Mutating a minibinder against a mycothiol-dependent maleylpyruvate isomerase domain protein

The target was a mycothiol-dependent maleylpyruvate isomerase metal-binding domain-containing protein from Actinomycetes, or possibly one domain of it: MDHEARWYAIEQERLHLADMLESLTPHEWDAPSLCEGWRVRDVAAHVALGANPPLRAAAREAIRTYGRFNKMNQALGIAYGSRPVDQIVAALRKHAASRKLPPITNQRNILADTLIHAQDIALPLSRDHHMPVELARDSADRLWEMIWPMWAKRRYRGVRFTATDTAWSAGRGSDVHGPISALLMVLGGRRATLSHLSGDGLPHLTPRV

The starting design was a 72-residue minibinder: LREELLSLLARALKKFIKFGGPKNIKRIFNIDDDDDDDDDDDDDDDDDAEALQEIAELGFLIIMIIILLINE

Here is the predicted structure of the unmutated complex.
């Protein structure tokens, strides 16, 4: 996927997420997400922070958590997720076209993060949020090749993933197949889409997610 | 605060080097160009995975300390 096309896609997916967030009820904003310990509002704040990183606050939190990346992100997401929800949506729209990168990340990670976190919000709320097949394929390639922090090759050793709606496959072993969007969520460690997958490898995959 | 950050940076760097951080930094953060022929999937690597996790978090901490020092 072209570098300029990927920035355009990130902008569009940030705007699509903002559109869904504007339709949420107050109860939905406070509902649990697929991210342990984060409400829907906390995930939304995390995506917005990725577009305009508060570098000093992030650095202080990273030091306070001794470099524990997930704990730092969790704390920042909760802190910024506690703001009025209209400010969270406004920040996401304002910075939708931003090409700023948090430290220790890249453009491909930001696209994958945006796609997956939109589903971390939508799936628990039973809302349909479209994930474009070509974007999901691009992000699946990224998550498969990634070492830290996902470790997909180790985590899913012995499984061969095959998409049913696009030309994509990864890994070796027992077959697991389904929509590329469901495969992307599994590569990101989410169990919510396992019911969309099939294949003889599914019993081997399921305890590893 | 600056002296405390410099002391923490020095300790983190020392530990990072001790754990082989410079040798592994490209691989961990995916800074490597994809022309490298990775032939691993060698798989008594569970201990390596824990070590690489520690190296990644130390590297992240080091960068965050540097960012705060520059902005202080």
């Amino acid at each position: 996927m072209d570098h300029e096309a990927r920035w355009y896609a990130i902008e569009q997916e940030r705007l699509h997420l903002a559109d869904m967030l504007e339709s949420l009820t107050p109860h939905e904003w406070d509902a649990p997400s697929l991210c342990e310990g984060w409400r829907v509002r906390d995930v939304a704040a995390h995506v917005a922070l990725g577009a305009n990183p508060p570098l000093r606050a992030a650095a202080r939190e990273a030091i306070r958590t001794y470099g524990r990346f997930n704990k730092m992100n969790q704390a920042l997401g909760i802190a910024y997720g506690s703001r009025p929800v209209d400010q969270i949506v406004a920040a996401l729209r304002k910075h939708a076209a931003s090409r700023k990168l948090p430290p220790i990340t890249n453009q491909r990670n930001i696209l994958a993060d945006t796609l997956i976190h939109a589903q971390d919000i939508a799936l628990p709320l039973s809302r349909d949020h479209h994930m474009p097949v070509e974007l999901a394929r691009d992000s699946a390639d990224r998550l498969w090749e990634m070492i830290w922090p996902m470790w997909a090759k180790r985590r899913y050793r012995g499984v061969r993933f095959t998409a049913t709606d696009t030309a994509w496959s990864a890994g070796r072993g027992s077959d697991v197949h389904g929509p590329i969007s469901a495969l992307l969520m599994v590569l990101g460690g989410r169990r919510a889409t396992l019911s969309h997958l099939s294949g003889d490898g599914l019993p081997h995959l399921t305890p590893r997610v | 605060l600056r002296e405390e950050l410099l002391s923490l940076l020095a300790r983190a760097l020392k530990k990072f080097i001790k754990f082989g951080g410079p040798k592994n930094i490209k691989r961990i953060f995916n800074i490597d160009d994809d022309d490298d022929d990775d032939d691993d999937d060698d798989d008594d690597d569970d201990d390596d995975a824990e070590a690489l996790q520690e190296i990644a978090e130390l590297g992240f901490l080091i960068i965050m300390i540097i960012i705060l020092l520059i902005n202080e």

The site combined a helical stretch of the target around Ala59 and Ile63 with loops bearing Tyr66 to Arg68, Pro103, Ile104, Trp148 and Trp151. Target arginines 56, 60, 142 and 154 added positive charge. The binder met this surface mainly through its third helix, helped by the end of its second.

All structures and outcomes here were predicted computationally, and none was tested by experiment. Each trial mutated the best design so far, called the baseline, and was compared with it. Mutations always refer to the binder.

In trial 1, the predicted effect of p.Ala49Phe on binding was positive. The alanine, in the third helix, had rested against target Arg154, whereas the phenylalanine also reached Trp151, probably burying more nonpolar surface. Binder Gln53 meanwhile switched its hydrogen bond from target Trp148 to Trp151. The variant became the baseline.

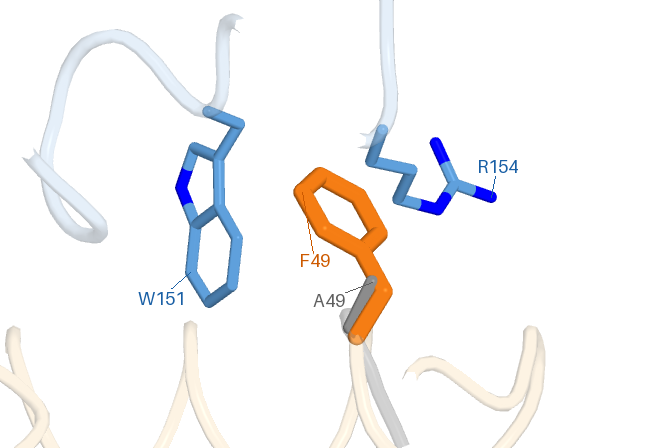
The p.Ala49Phe mutation beside target Trp151 and Arg154, with the old side chain gray, the new one orange and target residues blue. Throughout, dashed lines are the polar contacts of just the one model drawn; the text follows the consensus of the predictions, so the two can differ.

With p.Asp44Asn in place in trial 2, modelled binding was about the same as for the baseline. This loop aspartate had only grazed target Arg157, and the asparagine made no lasting contact, so the charge apparently mattered little. The mutation was not kept.

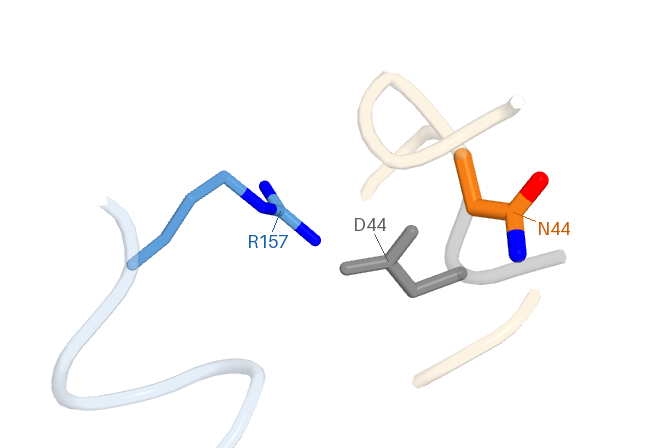
The p.Asp44Asn mutation with target Arg157.

In trial 3, the computed affinity of the p.Asp46Trp variant seemed to match the baseline's. In the third helix, a salt bridge to target Arg154 gave way to packing against Ile147, Trp151 and Arg154. Gain and loss may have cancelled, and the baseline stood.

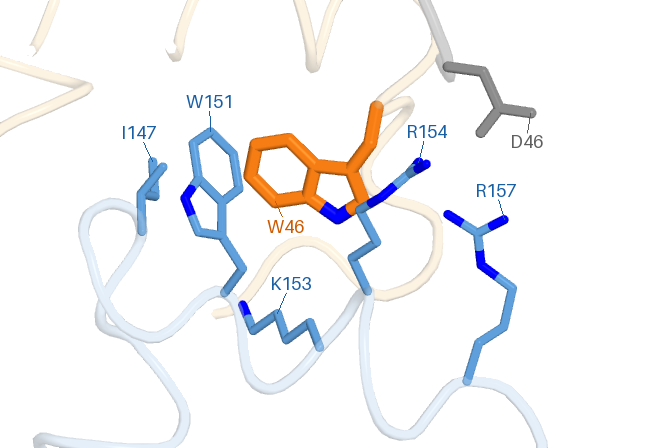
The p.Asp46Trp mutation with target Ile147, Trp151 and Arg154, the old binder overlaid on the new pose.

In trial 4, p.Asp46Arg and p.Gln53Phe together left the design a roughly equal binder in the prediction. Arg46 lost the salt bridge and found no steady partner, while Phe53 exchanged the hydrogen bond to target Trp151 for packing against Trp148 and Pro149. Binder Glu57 gained a hydrogen bond to the backbone of target Phe69, and binder Met64 reached target Ala58. The mutations' separate effects were unknown, and neither was kept.

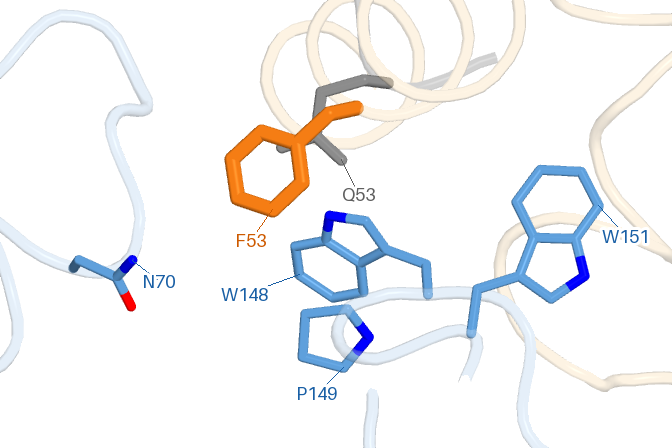
The p.Gln53Phe mutation with target Trp148, Pro149 and Trp151.

Trial 5 introduced p.Leu61Val, which weakened predicted affinity. From the third helix, the leucine had spanned target Ile63, Tyr66 and Gly67, but valine touched only Tyr66. It was probably too short to cover the patch, and leucine stayed.

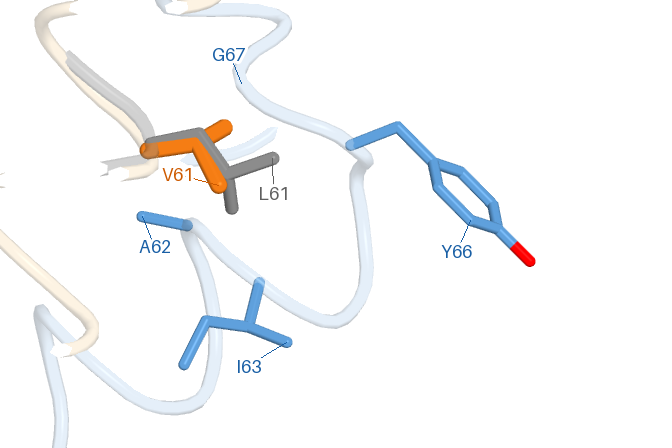
The p.Leu61Val mutation with target Ile63, Tyr66 and Gly67.

Trial 6 assessed p.Phe29Asn, and the computed verdict was detrimental. The phenylalanine, in the second helix, had lain against target Ile104 and Trp148, while asparagine merely brushed Ile147. Binder Ile28 also lost its packing against target Trp148. A new salt bridge from binder Asp32 to target Lys153 apparently could not replace these hydrophobic contacts, and the mutation was dropped.

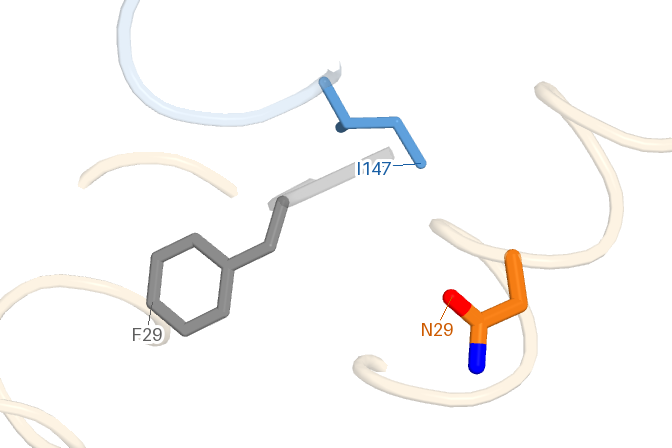
The p.Phe29Asn mutation with target Ile147, the old binder overlaid on the new pose.

In trial 7, the effect of p.Ile31Met on modelled binding was neutral. Neither side chain at this loop position held a steady contact with the target, which may explain the indifference. Isoleucine was retained.

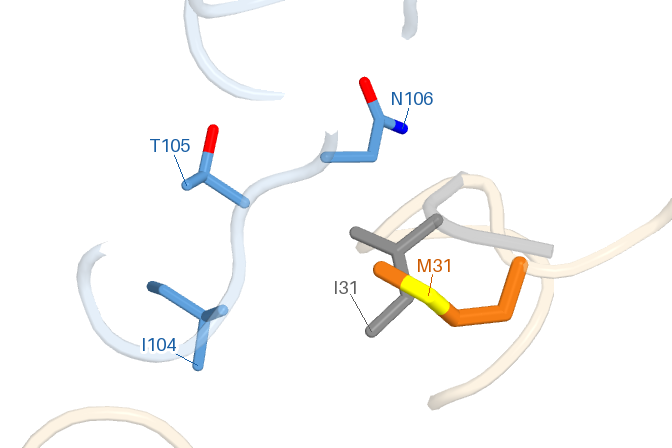
The p.Ile31Met mutation with target Ile104, Thr105 and Asn106.

With p.Asp33Gly in place in trial 8, predicted binding was stronger than for the baseline. The aspartate had no stable contact, and glycine only skimmed target Arg142 and Glu145. Nearby, however, binder Asn30 gained a hydrogen bond to the backbone of target Glu145, and binder Ile31 settled against target Ile104 and hydrogen-bonded through its own backbone to target Asn106. Glycine permits unusual backbone angles, which may have let the loop fit more closely. This variant became the baseline.

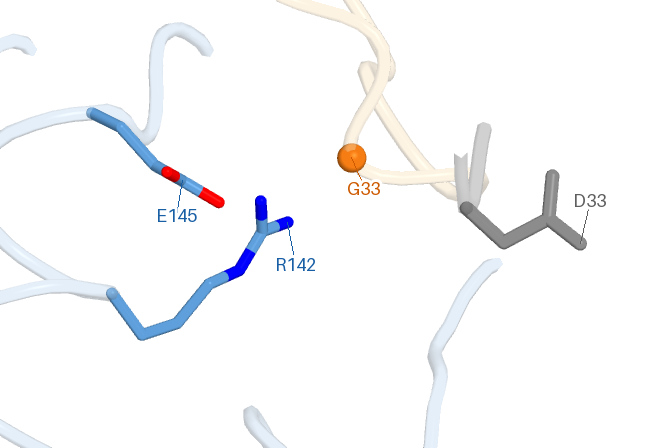
The p.Asp33Gly mutation with target Arg142 and Glu145, the old binder overlaid on the new pose.

In trial 9, the p.Ala56Gly variant's computed affinity appeared far lower than the baseline's. The alanine's methyl group had pressed on target Trp148, which glycine hardly reached, and the bond from binder Asn30 to target Glu145 disappeared. Within the third helix, glycine probably cost helical stability as well as packing. Alanine stayed.

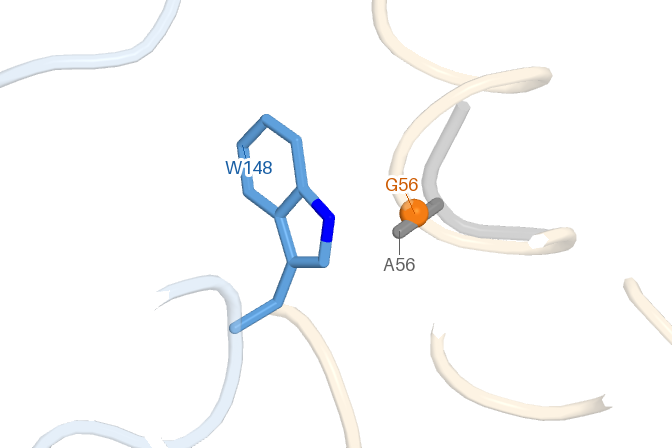
The p.Ala56Gly mutation with target Trp148.

In trial 10, p.Phe60Gln left the design a far weaker predicted binder. The ring had projected from the third helix among target Ala62, Gly67, Phe69, Met72 and Ile104, and glutamine lost touch with Ala62 and Gly67. Hydrogen bonds also vanished from binder Ile28 to target Trp148 and from binder Asn30 to target Arg142 and Glu145. A polar amide likely suited this hydrophobic pocket poorly, and the mutation was discarded.

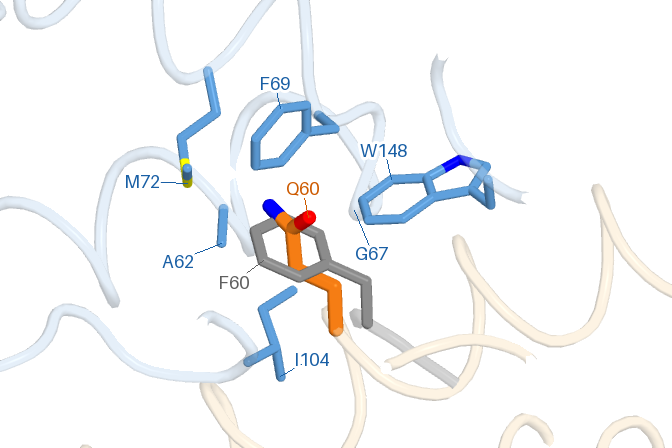
The p.Phe60Gln mutation with target Ala62, Gly67, Phe69, Met72 and Ile104.

Trial 11 combined p.Glu57Arg and p.Glu72Met, which improved predicted affinity. In the third helix, Arg57 gave up the glutamate's salt bridge and packing with target Arg68, stayed against Gly67 and hydrogen-bonded to the backbone of Tyr66. At the binder's C terminus, Met72 lost salt bridges to target Arg56 and Arg60 and only grazed Arg56. Target Trp151 gained packing from binder Ile28 but lost its hydrogen bond to binder Gln53. These contacts did not clearly explain the gain, and neither mutation could be credited alone. Both entered the baseline.

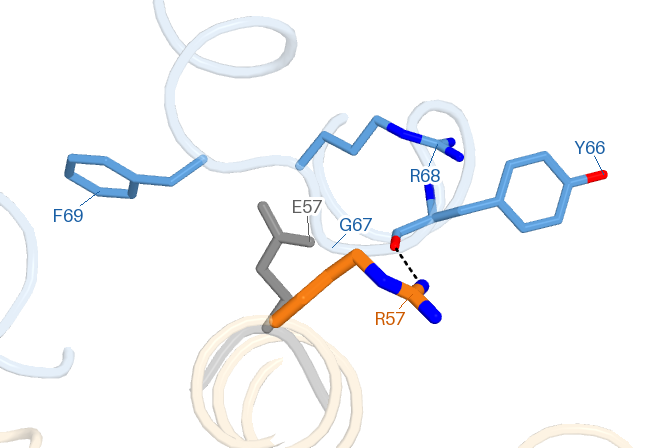
The p.Glu57Arg mutation with target Tyr66, Gly67 and Arg68.

Trial 12 assessed p.Leu61Arg, and the computed verdict was severely detrimental. Leucine had covered target Ile63, Tyr66 and Gly67, but the variant could not be placed reliably, so its contacts were unknown. Burying a charge on that largely nonpolar patch was plausibly costly. The baseline stood.

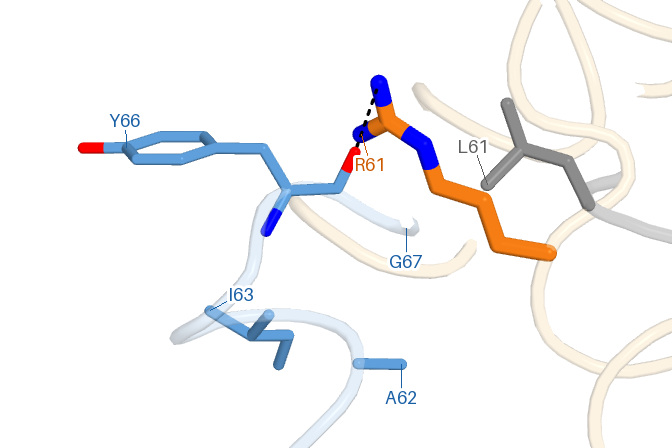
The p.Leu61Arg mutation with target Ile63, Tyr66 and Gly67.

In trial 13, the predicted effect of p.Phe29Met on binding was negative. Methionine still met target Ile104 and Trp148, and binder Gln53 gained packing and a hydrogen bond with target Trp151, so contacts alone did not explain the decline. Together with the asparagine result, it suggested a preference for a rigid aromatic ring. Phenylalanine stayed.

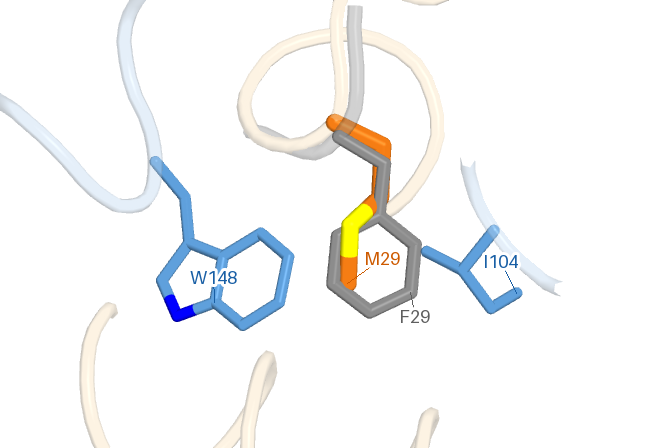
The p.Phe29Met mutation with target Ile104 and Trp148.

With p.Phe49Ile in place in trial 14, modelled binding was far weaker than for the baseline. Isoleucine kept contact with target Arg154, but both this position and binder Ile28 lost target Trp151. New packing of binder Gln53 against target Trp151 and binder Arg57 against target Arg68 did not appear to compensate. Like the original alanine, isoleucine probably lacked the ring's reach, and it was not kept.

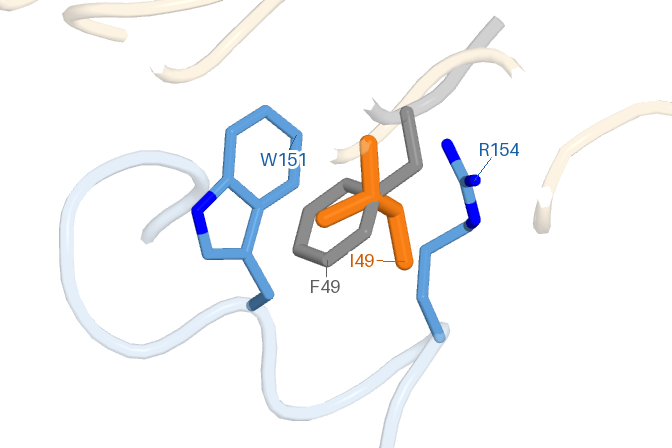
The p.Phe49Ile mutation with target Trp151 and Arg154.

In trial 15, the p.Leu68Trp variant's predicted affinity seemed far lower than the baseline's. Late in the third helix, leucine had fitted against target Arg60 and Ile63. No trustworthy arrangement emerged for the variant, perhaps because tryptophan was too bulky there. Leucine was retained.

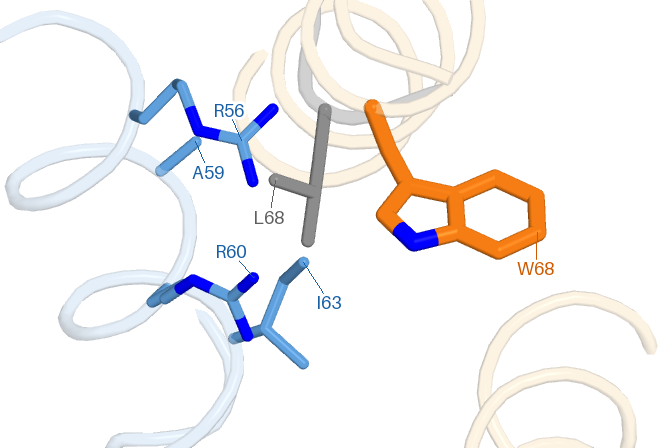
The p.Leu68Trp mutation with target Arg60 and Ile63, the variant overlaid on the earlier design's pose.

The best design overall carried p.Asp33Gly, p.Ala49Phe, p.Glu57Arg and p.Glu72Met. It had a confidently modelled interface and was predicted to bind far better than the start: LREELLSLLARALKKFIKFGGPKNIKRIFNIDGDDDDDDDDDDDDDDDFEALQEIARLGFLIIMIIILLINM

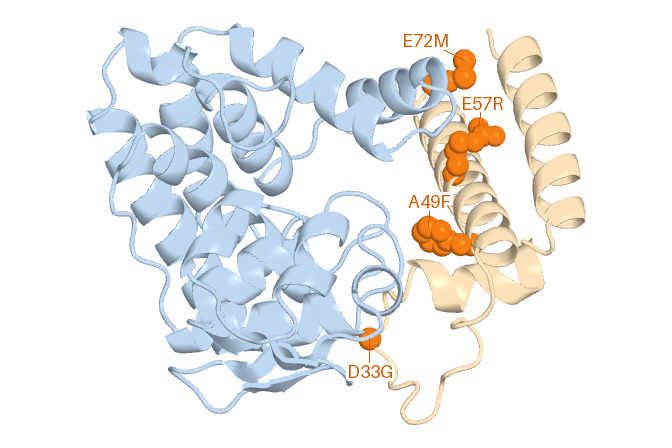
The whole final complex, with the target pale blue, the binder pale orange and side chains that differ from the start as orange spheres.

Against this target, the predictions favored a closely fitted hydrophobic face. On the binder, that meant Phe49 reaching target Trp151, Phe29 lying against target Ile104 and Trp148, and Phe60 filling the pocket around target Phe69. Binder Ala56 supplied a methyl group for target Trp148, while binder Leu61 and Leu68 covered target Ile63. The predictions also favored glycine at binder loop position 33 and the pairing of Arg57 with Met72, whereas the changes tried at 31, 44, 46 and 53 brought no net gain. They argued against replacing the rings at 29, 49 and 60, putting glycine at 56, shortening or charging the side chain at 61, and placing tryptophan at 68.